Scientist: I have a 78-residue minibinder against a RidA family protein from Alphaproteobacteria, and I want to learn what makes it better. Here are the two starting sequences.

Target: MAAYCRAVVEGDYIHVSGTVGADPETGEMPEDAGLQARNIFRIVKPVLEENGSGIDLVIRNRVFLTDIEHLQAVAEVLRENFADNPPANTTLLTGIPAPGAKVEIEITAKRRDA
Starting binder: GWEVSVVKQENGLFDVAKFEIEEDEVTAEEVREAANERMDLDGLKELSAEYEEGKERVIIILASEDGSIAVVILKKKQ

Backbone model:
Amino acid sequence: MAAYCRAVVEGDYIHVSGTVGADPETGEMPEDAGLQARNIFRIVKPVLEENGSGIDLVIRNRVFLTDIEHLQAVAEVLRENFADNPPANTTLLTGIPAPGAKVEIEITAKRRDA
Amino acid sequence: GWEVSVVKQENGLFDVAKFEIEEDEVTAEEVREAANERMDLDGLKELSAEYEEGKERVIIILASEDGSIAVVILKKKQ
Repeated sequence: MAAYCRAVVEGDYIHVSGTVGADPETGEMPEDAGLQARNIFRIVKPVLEENGSGIDLVIRNRVFLTDIEHLQAVAEVLRENFADNPPANTTLLTGIPAPGAKVEIEITAKRRDA
Repeated sequence: GWEVSVVKQENGLFDVAKFEIEEDEVTAEEVREAANERMDLDGLKELSAEYEEGKERVIIILASEDGSIAVVILKKKQ
């Protein structure tokens, strides 16, 4: 089964469940944390767009890393996606239950024109 | 030598750099000077510097009063 994420839409906000970076087409978890982060955005972006939002309307990230060594690669992906509209961000070191996951991101966004 | 990564975060804004130091022995001052050539670390003060046994790396945390934080990771080259 390809990777997918769930979102709950309530009022003006879209709450995206924590999402890990398995390949959205194959479901395989890559070794590289940067690629995992890129996959997360490949999964999350269409979910936001299907619910009247977009990356430009993200207001809060919560980023979970299994090791601080993943911070550089993940931060680069965050910079690429959010440079023009940086959201509030919290980064934590913690375990992630999904096998092979090095990064998980939880995203909150506003709906467009809300 | 050392592989060095620096990630600076100011709210949700990130700046990143990665470089190498060829010397096997370096001081904290030398590392900070090298990192400051790649991004502006003025105003950030060292909160901690820790060697992680078993991983052969040093993690340095810098922070400012306004909430900017930088994470510097030195990993020994093979």

How does the starting design sit?

Colleague: Its sheet lies against a target helix running from Ile68 to Arg79, with the edge of the site formed by nearby loops and a strand carrying Asn89 and Thr91. The binder's Val7, Phe14 and Val16 cover the helix's middle and far end, around Leu71, Gln72, Ala75, Glu76 and Leu78. Ile59, Val71 and Ile73 cover Ile68, and Val71 also reaches Leu71. Charge pairs frame this: binder Asp15 with target Arg79, Lys55 with Asp67, Arg57 with Asp67 and Glu69, and Lys75 with Glu69. Bear in mind that all of this, poses and outcomes alike, is computed; no assay stands behind it.

Scientist: So the starting design is the reference. The first variant combines V6L, V7A and Q9W, all on strand 1. Val7 packs against Leu71, Gln72 and Ala75, while Val6 and Gln9 make only marginal contacts, with Gln72 and with Asn89 and Thr91. True or false: it is predicted to bind less tightly than the reference?

Colleague: True, and by a large margin. The model finds no trustworthy pose, so there are no new contacts to read. V7A trims a greasy side chain at the helix, which may contribute, but the three changes can't be separated. The reference stays.

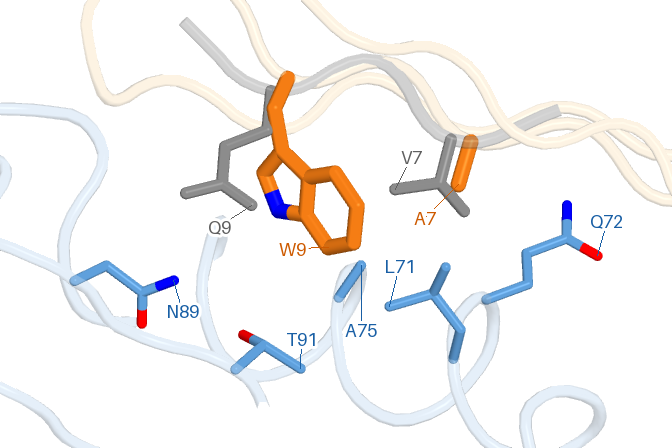
Close-up of V7A and Q9W, old side chains gray and new ones orange, with the target's Leu71, Gln72, Ala75, Asn89 and Thr91 in blue. Here and below, any dashes link polar atoms that lie close in one sampled model; the discussion ignores those that don't recur across predictions.

Scientist: Next, Q9L, A17V and K75A. Gln9 grazes Asn89 and Thr91, Ala17 grazes Gln72, and Lys75 pairs with Glu69. Could you describe how this variant is predicted to fare?

Colleague: Far worse than the reference, which stays. Again the pose can't be trusted. Losing the lysine's charge pair is one possible cause, but so is either of the other changes.

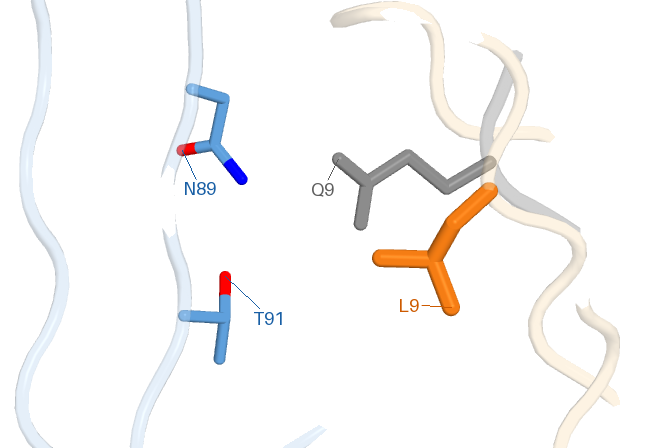
Close-up of Q9L, with the target's Asn89 and Thr91.

Scientist: Then V7H, R57M and V71Y. Val7 and Val71 both pack on the helix, and Arg57 pairs with Asp67 and Glu69. Does this variant retain less predicted affinity than the reference?

Colleague: Yes, far less, and the reference is unchanged. The model can't place it confidently. R57M removes a positive charge facing two acidic target residues, a plausible part of the loss, though all three changes touch the interface.

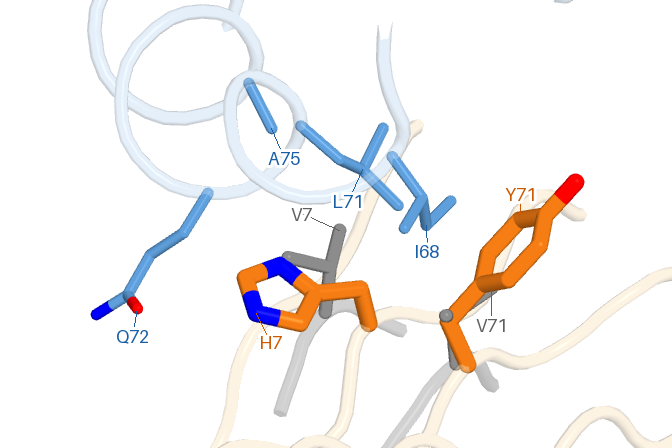
Close-up of V7H and V71Y, with the target's Ile68, Leu71, Gln72 and Ala75.

Scientist: Now a single change, L74Y on strand 5. Leu74 has no lasting contact with the target. Is it something I'd regret ordering, going by predicted binding?

Colleague: Not really; predicted binding is about the same, so the reference stays. Tyr74 doesn't touch the target either, which fits the flat result. The one gain is elsewhere: the backbone of Val6 hydrogen-bonds to Gln72.

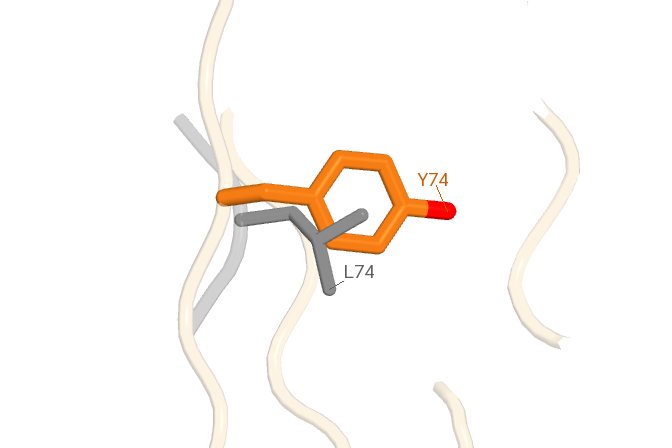
Close-up of L74Y, with no target residue near enough to be drawn.

Scientist: K75A on its own, then. It gives up the Lys75 pair with Glu69. Does the variant gain or lose predicted affinity?

Colleague: It gains, and by a lot, so K75A is carried forward. Ala75 touches nothing on the target, but strand 5 changes which residues it presents. Val71 and Ile73 let go, Val72 now packs on Ile68 and Leu71, and Leu74 packs on Glu69. Perhaps a small residue at 75 lets the strand settle this way. It also suggests K75A alone doesn't explain the earlier triple's failure.

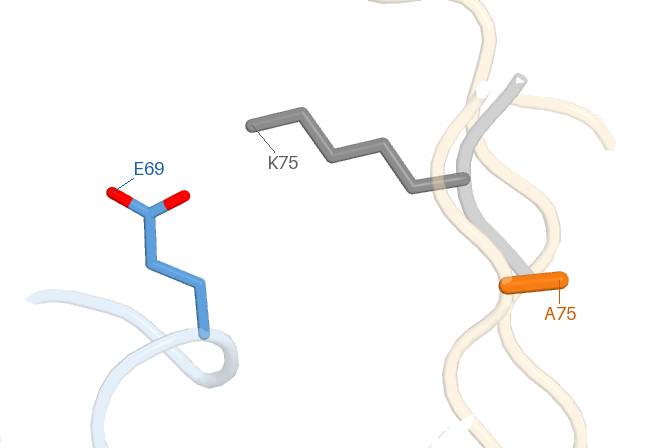
Close-up of K75A, with the target's Glu69.

Scientist: On that new reference, D15E, K18Y and R57K. Asp15 pairs with Arg79, Lys18 packs on Gln72, and Arg57 pairs with Asp67 and Glu69. We're deciding which designs to keep: should this one bind worse than the reference?

Colleague: Yes, much worse by prediction, so the reference stands. No dependable pose emerges. D15E and R57K both preserve charge, so charge alone may not be enough at those positions; size could matter too. K18Y is a third suspect.

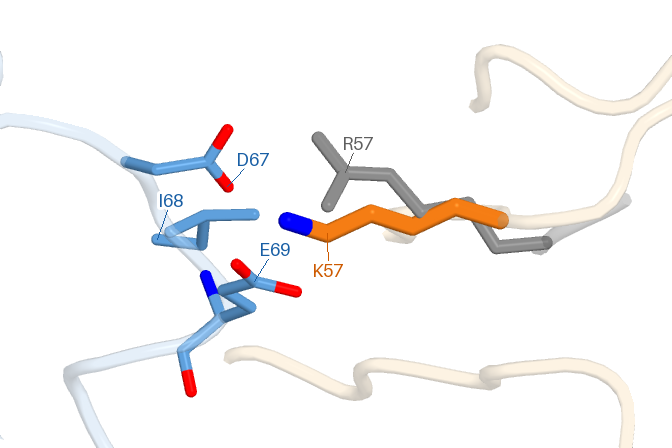
Close-up of R57K, the variant laid onto the earlier design's pose, with the target's Asp67, Ile68 and Glu69.

Scientist: Next, G54E, V58F and L74Y together. Gly54 and Val58 have no lasting target contact, and Leu74 packs on Glu69. True or false: it is expected to bind less tightly than the reference?

Colleague: False; it is predicted to bind more tightly, and all three changes are carried forward. Tyr74 now covers both Ile68 and Glu69, while Glu54 and Phe58 stay off the target. Arg57 and Lys76 lose their pairs with Glu69, though Arg57 keeps Asp67. The larger aromatic ring at 74 probably helps, but the trio can't be split.

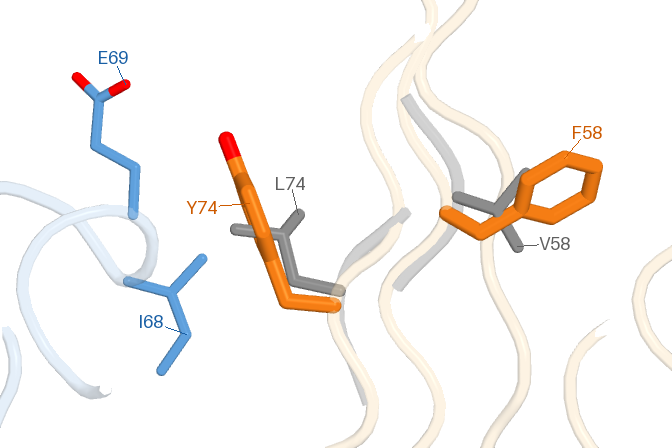
Close-up of L74Y and V58F, with the target's Ile68 and Glu69.

Scientist: Now A17V, with F58V and Y74L undoing two of those. Ala17 and Phe58 don't touch the target; Tyr74 packs on Ile68 and Glu69. How is this variant predicted to fare?

Colleague: Far worse; the reference keeps all its changes. Leu74 loses the target, and strand 5 swings back to its old presentation, with Val71 on Ile68 and Leu71 in place of Val72. Arg57 regains Glu69, which evidently doesn't compensate. The aromatic pair may help hold the better arrangement.

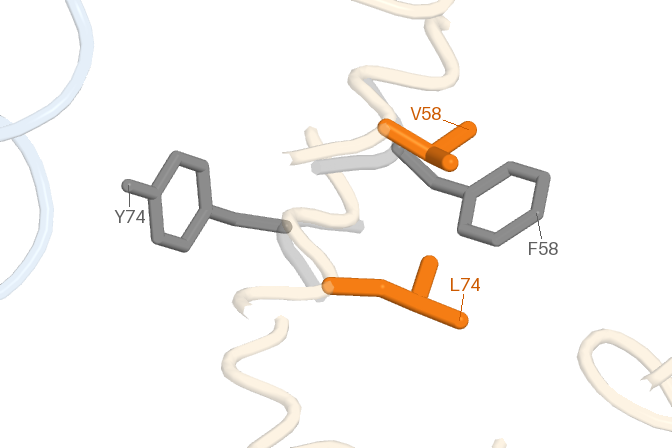
Close-up of Y74L and F58V, the old binder laid onto the new pose, with no target residue near enough to be drawn.

Scientist: S5R alone. Ser5 packs on Gln72. Does the variant retain less predicted affinity than the reference?

Colleague: Yes, far less, so Ser5 stays. Oddly, Arg5 still packs on Gln72 and its side chain hydrogen-bonds to the backbone of Glu69, while Tyr74 gains a hydrogen bond to Glu69. Against that, Val16 loses Glu76 and Lys18 loses Gln72. Arginine's bulk may disturb its neighbors, but the contacts don't fully explain so large a drop.

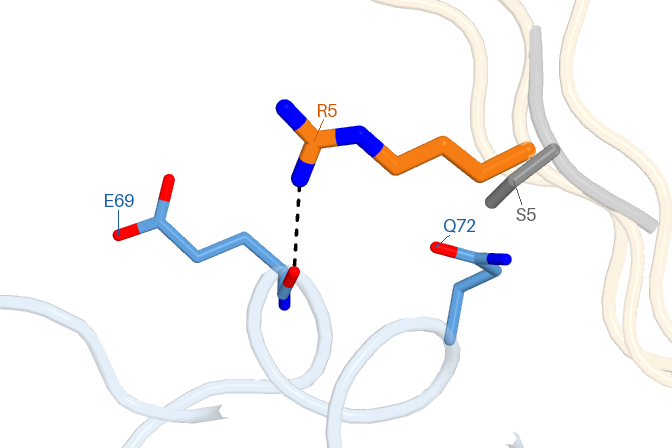
Close-up of S5R, with the target's Glu69 and Gln72.

Scientist: R38E, on helix 1, where Arg38 touches nothing on the target. Would I regret ordering it, on predicted binding?

Colleague: Not really; it comes out about level, and the reference is kept. Glu38 doesn't touch the target either, so even a reversed charge seems to matter little there.

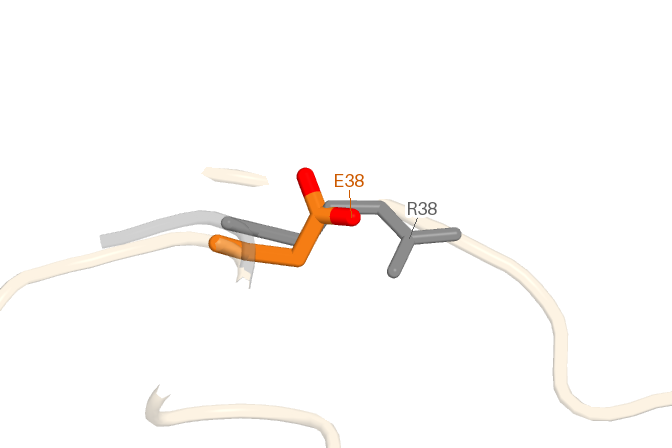
Close-up of R38E, with no target residue near enough to be drawn.

Scientist: A17V by itself, at a position with no lasting contact. Does it gain or lose predicted affinity?

Colleague: Neither, to any real degree; the reference stays. Val17 also makes no lasting contact. That makes A17V an unlikely sole cause of the loss when it came with F58V and Y74L.

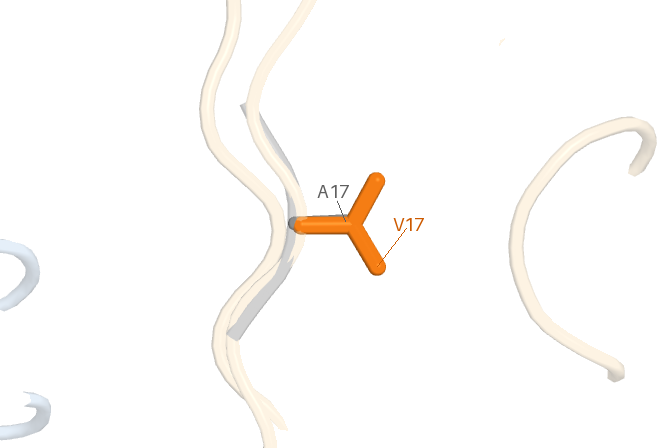
Close-up of A17V, with no target residue near enough to be drawn.

Scientist: V6I, where Val6 has no steady contact. Should this variant bind worse than the reference?

Colleague: No, about the same by prediction, and the reference doesn't move. Ile6 stays clear of the target too, and swapping one greasy side chain for a slightly larger one is mild.

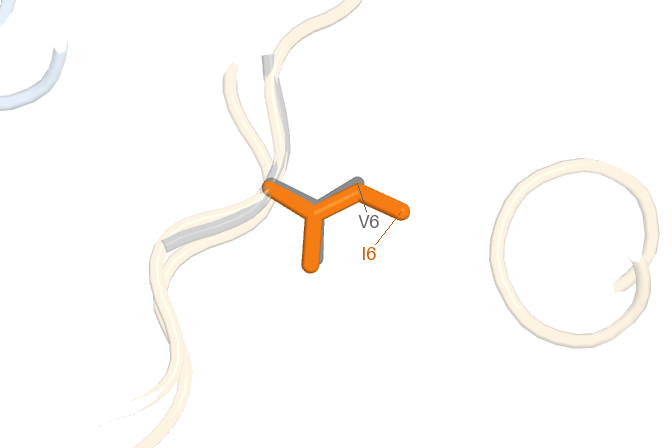
Close-up of V6I, with no target residue near enough to be drawn.

Scientist: S5Q, N11G and L13N. Ser5 packs on Gln72, Asn11 skims Pro87 and Asn89, and Leu13 skims Ala83 and Pro86. True or false: predicted binding is weaker than the reference's?

Colleague: True, much weaker, so none is adopted. The pose is too uncertain to interpret. L13N puts a polar side chain where a greasy one sat, one candidate among three.

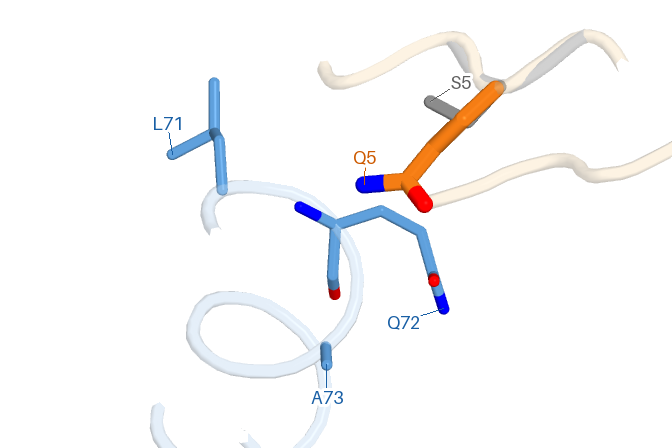
Close-up of S5Q, the variant laid onto the earlier design's pose, with the target's Leu71, Gln72 and Ala73.

Scientist: I59S alone. Ile59 packs on Ile68. How is it predicted to fare?

Colleague: Far worse, and Ile59 stays. The model loses a confident pose altogether. With only one change, the loss belongs to it: serine is small and polar, a poor partner for the target's greasy Ile68.

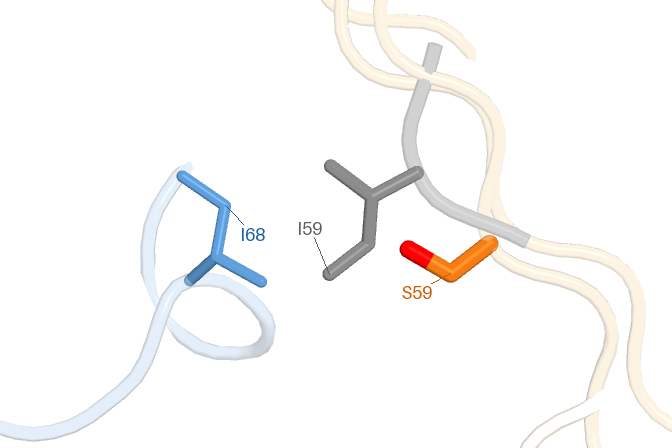
Close-up of I59S, with the target's Ile68.

Scientist: F14Y, R57Q and Y74L. Phe14 packs on Ala75, Leu78 and Asn89, Arg57 pairs with Asp67, and Tyr74 covers Ile68 and Glu69. Does this variant hold less predicted affinity?

Colleague: Yes, far less; the reference stays. Tyr14 keeps Ala75 and Leu78 and hydrogen-bonds to Asn89, and Leu74 still covers Ile68 and Glu69. Gln57 has no lasting contact, though Lys76 pairs with Glu69. Gly12's backbone bond to Pro87 and Lys18's packing on Gln72 also go. Losing the charge pair at 57 is a reasonable suspect, not a proven one.

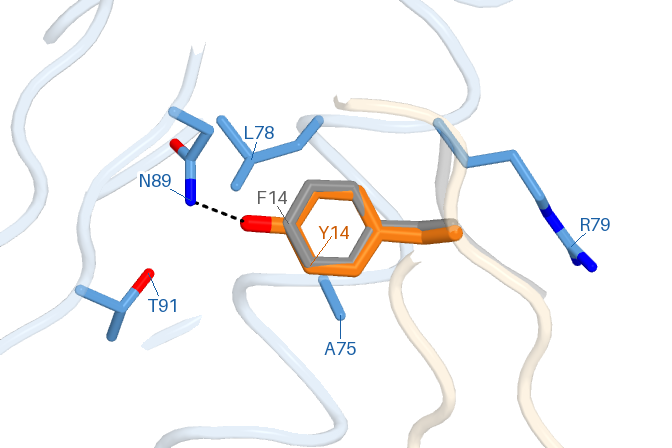
Close-up of F14Y, with the target's Ala75, Leu78, Arg79, Asn89 and Thr91.

Scientist: V16T, E22D and E50S. Val16 packs on Gln72, Ala75 and Glu76; the two glutamates touch nothing. Would I regret ordering this one?

Colleague: Probably; predicted binding is worse, so the reference holds. Thr16 keeps Ala75 and Glu76 but drops Gln72, while Asp22 and Ser50 remain off the target. Threonine's added polarity may suit the spot less well, though the others aren't excluded.

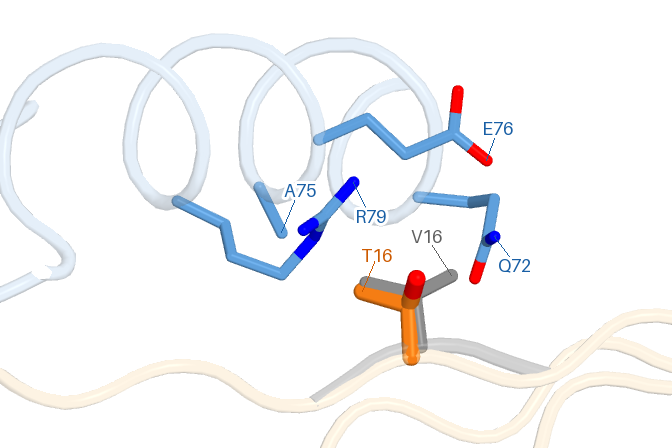
Close-up of V16T, with the target's Gln72, Ala75, Glu76 and Arg79.

Scientist: S5N, Q9K and D15A. Ser5 packs on Gln72, Gln9 grazes Asn89 and Thr91, and Asp15 pairs with Arg79. Gain or loss in predicted affinity?

Colleague: A large loss; nothing is carried forward. Asn5 still packs on Gln72, and Lys9's side chain hydrogen-bonds to the backbone of Asn89. But Ala15 can't pair with Arg79, and the Gly12–Pro87 and Lys18–Gln72 contacts vanish. The missing negative charge at 15 likely contributes.

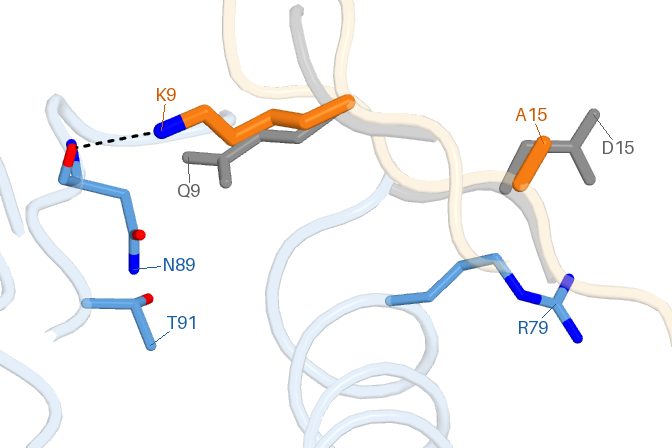
Close-up of Q9K and D15A, with the target's Arg79, Asn89 and Thr91.

Scientist: N11Q, K18Y and V72T. Asn11 skims Pro87 and Asn89, Lys18 packs on Gln72, and Val72 packs on Ile68 and Leu71. Should it bind worse than the reference?

Colleague: Yes, worse by prediction, and the reference remains. Gln11 behaves like Asn11, Tyr18 only brushes Gln72, and Thr72 still covers Ile68 and Leu71. Threonine is more polar than valine, which may suit those greasy partners less, but the blame can't be assigned.

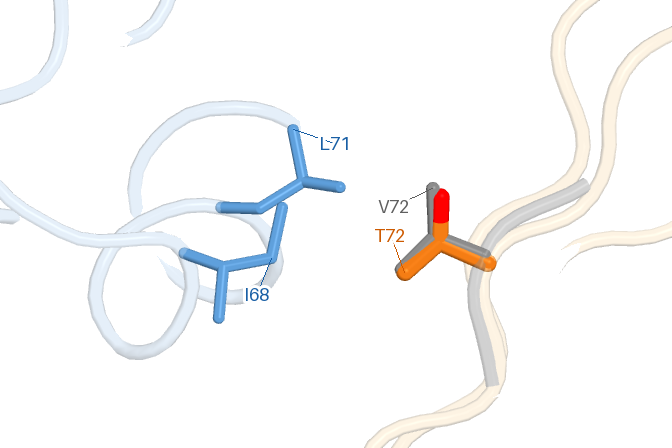
Close-up of V72T, with the target's Ile68 and Leu71.

Scientist: Which design comes out on top?

Colleague: The one carrying K75A, G54E, V58F and L74Y, predicted to bind far better than the starting design.

Best design: GWEVSVVKQENGLFDVAKFEIEEDEVTAEEVREAANERMDLDGLKELSAEYEEEKERFIIILASEDGSIAVVIYAKKQ

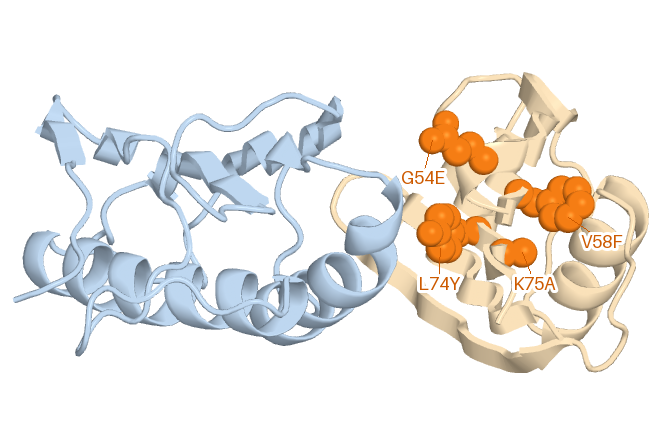
The whole final complex, target pale blue and binder pale orange, with the side chains that differ from the start as orange spheres.

Scientist: So what does this target want from a binder?

Colleague: The predictions favor a greasy surface along the helix, framed by matched charges. Ile59 on Ile68 has the clearest support, since serine there is costly by itself. Val7, Phe14, Val16 and Val72 cover the rest of the helix; every variant altering them fares worse, but always with other changes present.

At the rim, keep a negative charge at 15 for Arg79 and a positive one at 57 for Asp67. Asp and Arg are the safest choices, as Glu and Lys appear only in a failed combination. Lys55 also pairs with Asp67, but is never tested.

On strand 5, favor alanine at 75 over lysine, even at the price of a charge pair: that gain stands alone. Tyrosine at 74 looks useful alongside Phe58 and Glu54, yet does nothing noticeable in the starting design. Keep position 5 small, since arginine is clearly harmful there. Positions 6, 17 and 38 tolerate the single changes tried, so they offer freedom but little leverage. Above all, don't just count contacts: S5R adds hydrogen bonds and is still predicted to bind far worse.